User: The target is a bacterial EVE domain-containing protein: MAYFLAKTDPETYAIEQLEQEQRTTWDGVRNAQAVRFIQTMKPGDTMLIYHSMGGAALVGEARVISEPRPDEHDSKSWVVDVEFVRRFATPVTLREIKETHLFDDWSLIRQSRLSTMSVPEKFVEWLRAKHILEVR

The starting binder is a nanobody: EVQLVESGGGLVQPGGSLRLSCAASGGISGFHSMGWFRQAPGKEREFVAAIRWSDGRTAYADSVKGRFTISADNSKNTAYLQMNSLKPEDTAVYYCAKVGIVEATDWGQGTLVTVSS

This is the structural model for those sequences.
């Protein structure tokens, strides 16, 4: 099971919309590096949802429920299906993450424009220690 | 890939109305959502409204809520933006785009809306 982070602009698609829909096709990813991350996803993987505008923060969790596939309608894009898991009671802000100095080499910190990335195991452990993610 | 063509821009007095259209060449089968964005001179492009083709779900920027209405006619592969109670601050070039969950792409050419007395 792998963990990924995926960004969205809350003005166009917020965690509340994912919660209301329960399941959706996660689309609109065209950056080649981000597409490569989509292509590595498997059913059962976790997608941490990050709002990129209005207070840059992790806000919730979704689960990958399909194999990745090319977007039939956008030759530069790949998609996966996801389902809503939970909204975090308290968002985990980018400022908070940066202030730890534990994750300075992570793409979230180093590549502000990358919309999809893997999550380091140490970050998953950090979230579990904060009781944001369930211990497995 | 899809081509988007905007129409309906023009000059209107404050308090007036305009209806913009965005027609999708090649059909809507490539779209999760259609969105409208605008860019005023010297400002960054900003989100205005979006509609999801499958169920008609809409989203609006706070600055236009209650005044603008986005709608869709799937049989014509077209989205519409009804703009009421127009203000000088609404003056901008209006663009439509294919809106995925992550980002907007395949931008149209833009249509100018001028709100002036």
């Amino acid at each position: 099971m792998a963990y990924f982070l995926a960004k969205t602009d809350p003005e166009t698609y917020a965690i509340e919309q994912l919660e209301q829909e329960q399941r959706t096709t996660w689309d609109g990813v065209r950056n080649a590096q981000a597409v490569r991350f989509i292509q590595t996803m498997k059913p059962g993987d976790t997608m941490l949802i990050y709002h990129s505008m209005g207070g840059a923060a992790l806000v919730g969790e979704a689960r990958v429920i399909s194999e990745p596939r090319p977007d039939e309608h956008d030759s530069k894009s790949w998609v996966v299906d996801v389902e809503f898991v939970r909204r975090f009671a308290t968002p985990v802000t980018l400022r908070e993450i940066k202030e730890t100095h534990l994750f300075d080499d992570w793409s979230l910190i180093r590549q502000s424009r990358l919309s999809t990335m893997s999550v380091p195991e140490k970050f998953v452990e950090w979230l579990r220690a904060k009781h944001i993610l369930e211990v497995r | 890939e899809v081509q988007l063509v905007e129409s309906g821009g023009g000059l209107v007095q404050p308090g007036g109305s305009l209806r913009l259209s965005c027609a999708a060449s090649g059909g809507i089968s490539g779209f999760h959502s259609m969105g409208w964005f605008r860019q005023a001179p010297g400002k960054e492009r900003e989100f205005v409204a979006a509609i999801r083709w499958s169920d008609g779900r809409t989203a609006y920027a706070d600055s236009v809520k209650g005044r603008f209405t986005i709608s869709a006619d799937n049989s014509k592969n077209t989205a519409y933006l009804q703009m009421n109670s127009l203000k000088p601050e609404d003056t901008a070039v209006y663009y439509c785009a294919k809106v995925g969950i992550v980002e907007a792409t395949d931008w149209g050419q833009g249509t100018l809306v001028t709100v002036s007395s």

Where do they meet?

Model: The nanobody's CDR3 runs along target W26 to R30 and reaches Y13 and D74. CDR2 faces a target helix bearing Q17, Q20 and E21, while CDR1 lies near target D27 and H73. Numbering is sequential along each chain, with no antibody scheme. All structures and binding changes here are computed rather than measured.

User: What does S29->F in CDR1 do?

Model: Predicted affinity increases, and this mutant becomes the parent, the design that further edits build on. Both residues hydrogen-bond to target H73 through their backbone, so the contacts don't explain the gain.

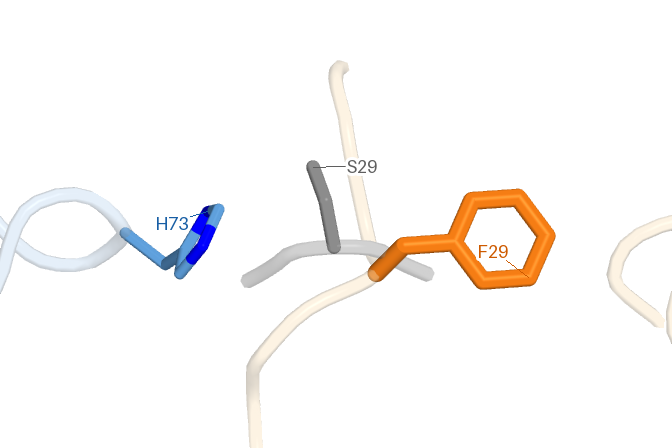
S29->F beside target H73, with the old side chain gray, the new one orange and target residues blue. These views use one predicted model apiece and draw its polar contacts as dashes; the text goes by what most predictions agree on, which may be fewer bonds.

User: And H32->R, in the same loop?

Model: The modelled interaction gets much stronger, and the edit is kept. Histidine only grazes target Y13 and D27. Arginine, longer and positively charged, forms a salt bridge with D27 and hydrogen-bonds to target T24 and the T25 backbone, which probably drives the gain. Binder E103 also picks up a backbone hydrogen bond with target G28.

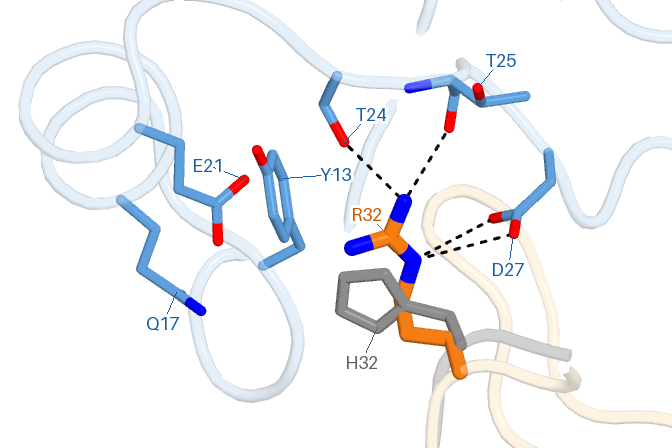
H32->R with target Y13, E21, T24, T25 and D27.

User: What about F29->L + R52->K + G100->S + D106->G?

Model: This mutant underperforms in silico, so the parent stays. L29 rests against target H73, K52 in CDR2 keeps the salt bridge to target E21, and S100 in CDR3 meets target D27. Further along CDR3, G106 gives up a salt bridge with target R30. That loss is a plausible cause, though it isn't isolated.

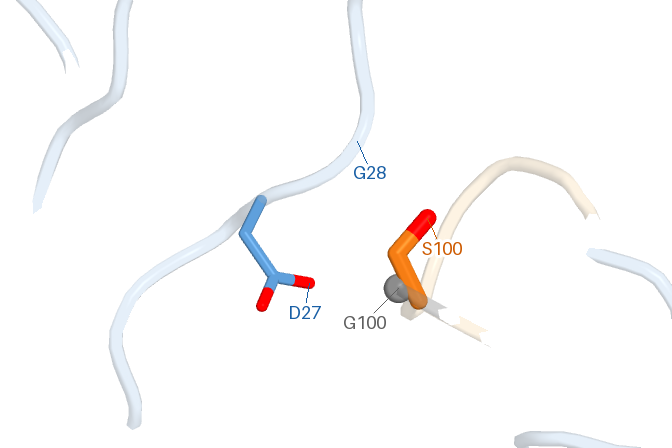
G100->S beside target D27 and G28.

User: R52->Q + A59->D, in CDR2?

Model: The pair is predicted to weaken binding and is dropped. Neutral Q52 loses the salt bridge to target E21, and D59 loses alanine's faint contact with target E11. Both edits make the binder more negative near acidic residues, so either could contribute.

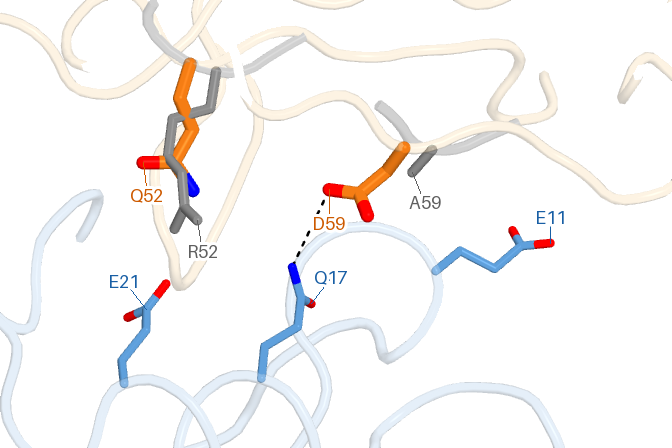
R52->Q + A59->D with target E11, Q17 and E21.

User: F29->A + F31->I, in CDR1?

Model: This combination is computed to be favorable and gives the new parent. Both phenylalanines merely brush target H73; A29 still does, while I31 has no lasting contact. Binder E1 gains a backbone hydrogen bond with H73, but binder K98 and I101 lose hydrogen bonds to target H73 and T8, respectively. The rings seem dispensable, yet the contacts leave the gain unexplained.

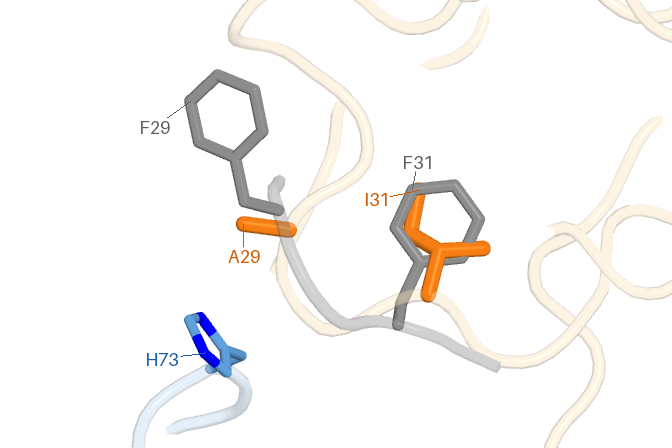
F29->A + F31->I near target H73.

User: What about G30->S, between them?

Model: Predicted affinity decreases sharply, so glycine stays. Serine presses against target H73, which glycine only skims, and binder R57 loses its contact with target Q17. The loop may need glycine's small size or its unusual backbone freedom.

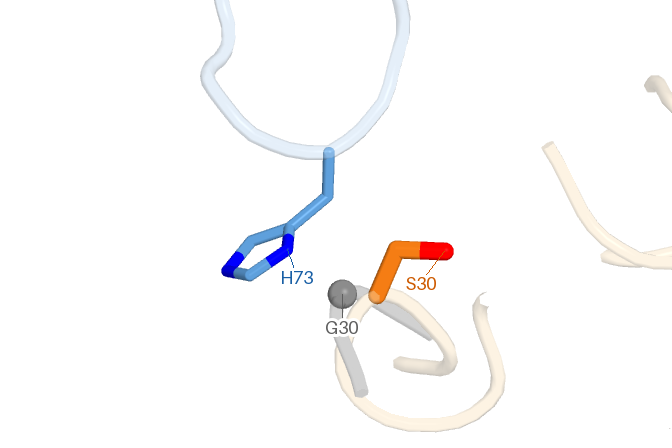
G30->S beside target H73.

User: How does R57->Y + K98->D + V102->W + E103->Q fare?

Model: It underperforms badly in silico and is discarded. No reliable bound arrangement is predicted, so its contacts are unknown. In the parent, R57 of CDR2 touches target Q17 and Q20. In CDR3, K98 pairs with target D74, V102 sits against target W26 and V29, and E103 hydrogen-bonds to the target backbone at G28, R30 and N31. Charge repulsion at 98 or crowding at 102 could be responsible.

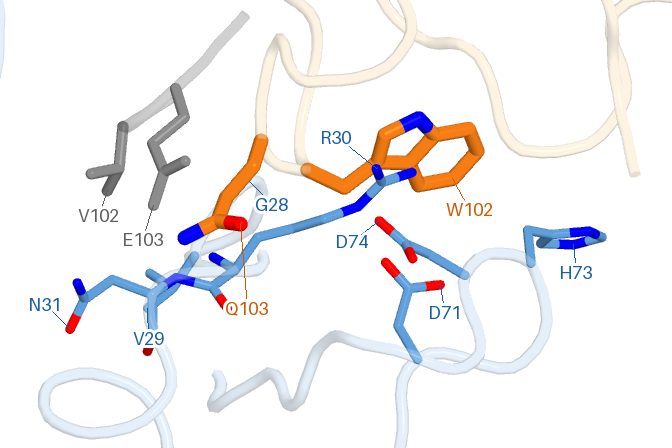
V102->W + E103->Q, laid onto the parent's pose, near target G28 to N31, H73 and D74.

User: R32->A + G100->R?

Model: The modelled interaction gets much weaker, and the parent stands. R100 lies against target D27 and G28 and forms a salt bridge with target D74. However, A32 loses arginine's bonds to target T24, T25 and D27, and binder E1 loses its bonds to target H73 and S75. Removing R32 is a likely cost, though R100 may also hurt.

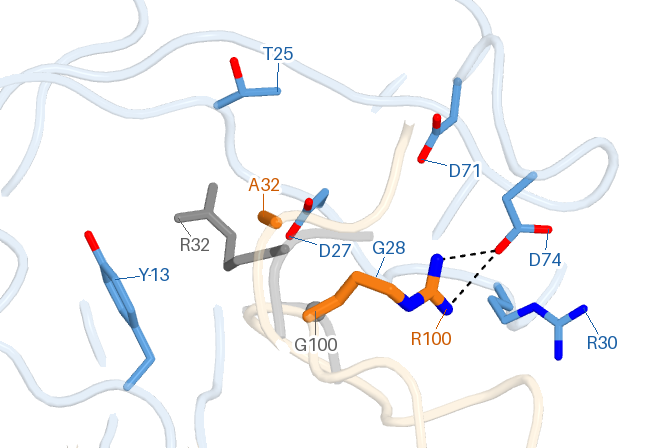
R32->A + G100->R with target T25, D27, G28 and D74.

User: And G100->P alone?

Model: Predicted affinity is essentially unchanged, so the parent keeps glycine. Proline fits more closely against target D27 and G28, and binder R32 gains a salt bridge to target E21, while binder K98 loses its own to target D74. These changes may cancel.

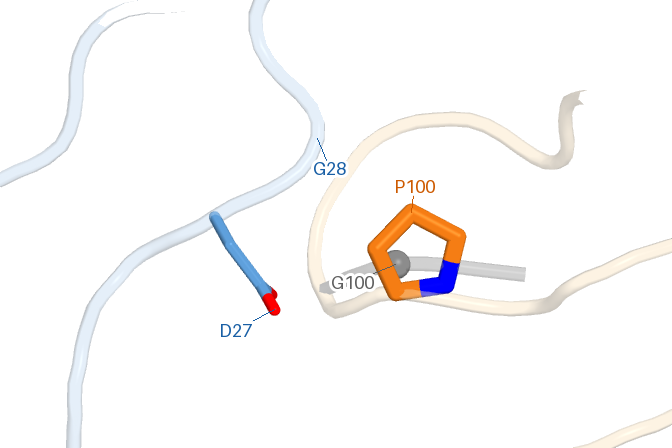
G100->P beside target D27 and G28.

User: What happens with R57->E + I101->Y?

Model: It is computed to be strongly unfavorable and isn't kept. In CDR3, Y101 retains isoleucine's contacts with target Y13, W26 and D27 and adds L18, E21 and T24. E57 all but lets go of target Q17 and Q20, and brings negative charge toward the helix carrying E21. Repulsion or tyrosine's bulk could be at fault; extra contacts don't guarantee a better prediction.

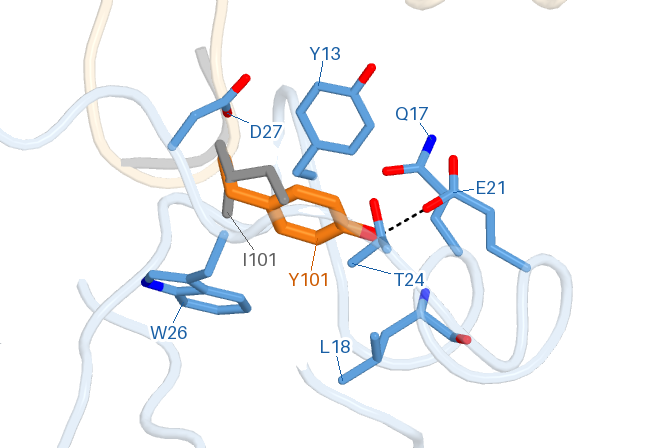
I101->Y among target Y13, L18, E21, T24, W26 and D27.

User: R57->F by itself?

Model: It performs about the same in silico, leaving the parent in place. Phenylalanine keeps the contact with target Q17 but cannot hydrogen-bond to Q20, and binder R32 again reaches target E21. Position 57 apparently doesn't require a positive charge.

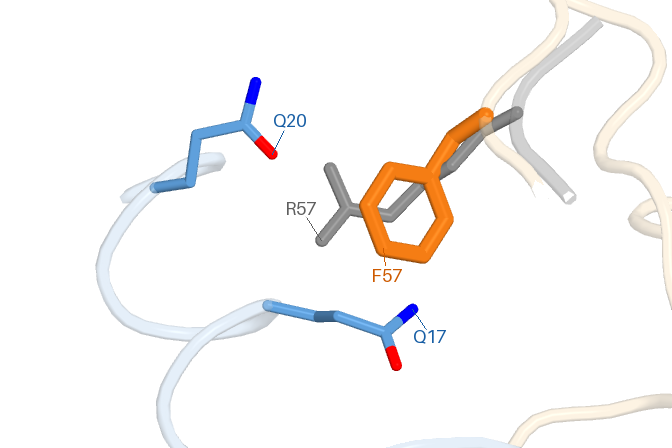
R57->F beside target Q17 and Q20.

User: R52->N + R57->K + A59->I + K98->R?

Model: Together they are predicted to weaken binding greatly, and none is retained. N52 loses target E21, K57 holds target Q20 but not Q17, and I59 makes only glancing contacts. R98 switches its salt bridge from target D74 to D71. A looser hold on the helix may matter, but the effects can't be separated.

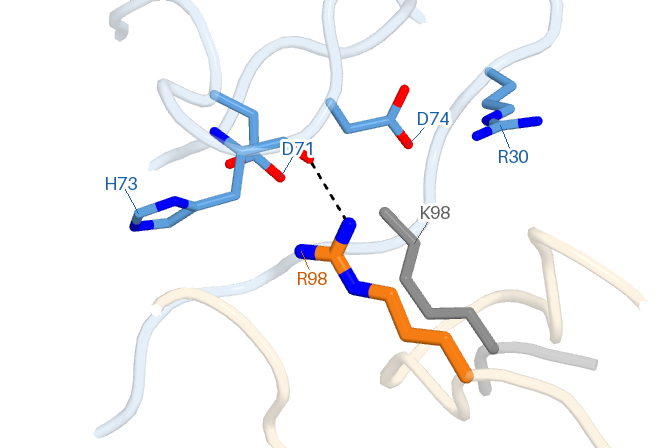
K98->R with target R30, D71, H73 and D74.

User: T105->H + D106->Y, in CDR3?

Model: Predicted affinity decreases steeply, so the parent remains. Both new residues hydrogen-bond to target D74, and H105 keeps threonine's contact with target R30. The salt bridges from binder D106 to R30 and binder K98 to D74 disappear. Both mutants lacking D106 fare worse, hinting that its charge helps, although added bulk could also matter here.

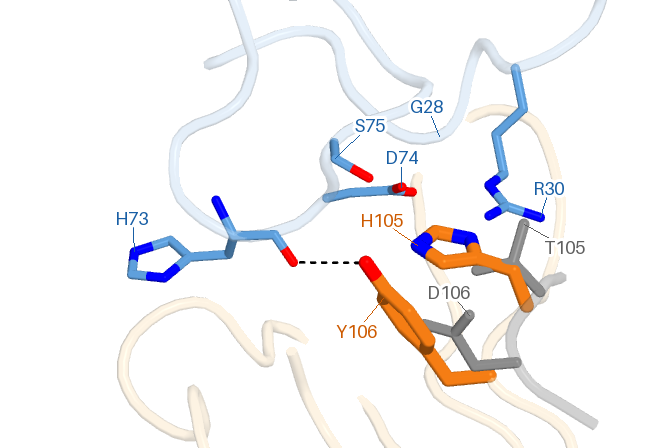
T105->H + D106->Y with target R30, H73 and D74.

User: M34->T + R52->Q + R57->F + T105->S?

Model: This mutant outperforms the parent in silico and replaces it. Q52 trades the salt bridge for hydrogen bonds to target Q17 and E21, while binder R32 pairs with E21. F57 leans on target Q17, S105 still meets target R30, and position 34 in CDR1 makes no steady contact either way. R32 may cover for the charge lost at 52, which would fit Q52 faring worse alongside D59, but no single edit can take the credit.

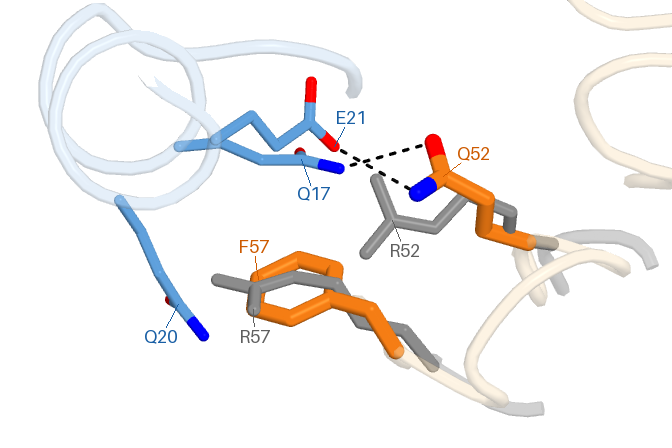
R52->Q + R57->F with target Q17, Q20 and E21.

User: What does R32->H do in this parent?

Model: The modelled interaction gets far weaker, so arginine stays. Histidine contacts target Y13 but loses the salt bridges to E21 and D27 and the hydrogen bonds to T24 and T25. This lone edit supports the inference that arginine's reach and charge suit this acidic patch.

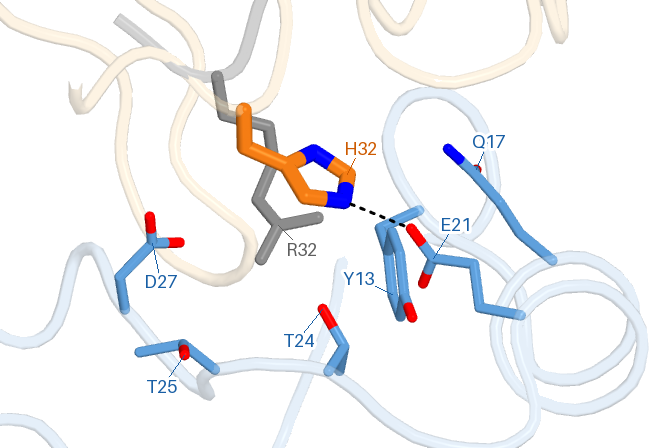
R32->H with target Y13, E21, T24, T25 and D27.

User: And G30->Q?

Model: It is computed to be unfavorable, and glycine is retained. Like serine, glutamine makes closer contact with target H73, again suggesting that a side chain here disturbs the loop.

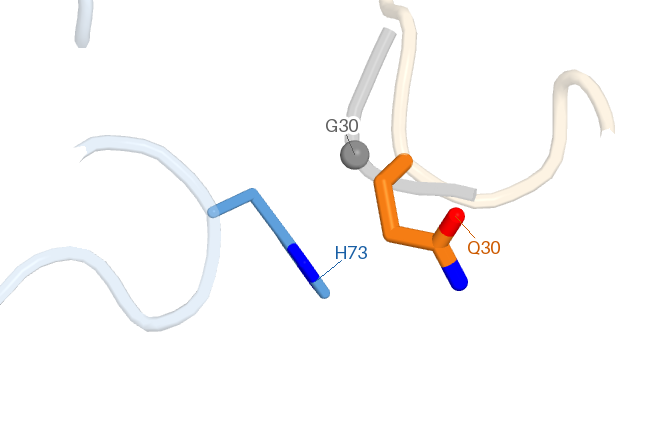
G30->Q beside target H73.

User: Which design comes out best overall?

Model: It carries S29->A + F31->I + H32->R + M34->T + R52->Q + R57->F + T105->S. Its interface is confidently modelled, and its predicted affinity is far above that of the start.

Its sequence is: EVQLVESGGGLVQPGGSLRLSCAASGGIAGIRSTGWFRQAPGKEREFVAAIQWSDGFTAYADSVKGRFTISADNSKNTAYLQMNSLKPEDTAVYYCAKVGIVEASDWGQGTLVTVSS

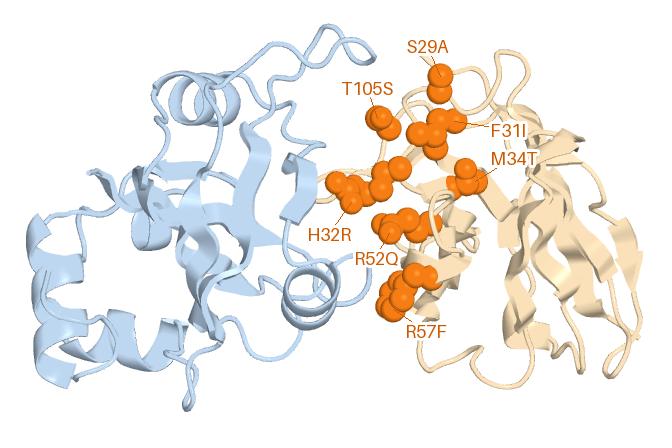
The final complex, with the target pale blue, the binder pale orange and side chains that differ from the start as orange spheres.

User: What does this target want from a binder?

Model: The predictions most clearly favor arginine at binder position 32, bridging target E21 and D27, and glycine at 30.

In the best model, binder I101, V102 and E103 pair their backbone with target D27 and G28, and the aliphatic side chains at 101 and 102 cover target Y13, W26 and V29. Framework F47 contacts target E11 and T12, though it is never varied. Facing the target helix, arginine or glutamine can serve at 52, depending on context, and arginine or phenylalanine at 57. Small serine or threonine at 105 fits against target R30, while the salt bridge from binder K98 to target D74 appears expendable.

The predictions argue against replacing R32 or G30. More tentatively, since the evidence comes from combined edits, they disfavor acidic residues at 57, 59 or 98, large aromatics at 101 or 102, and giving up D106.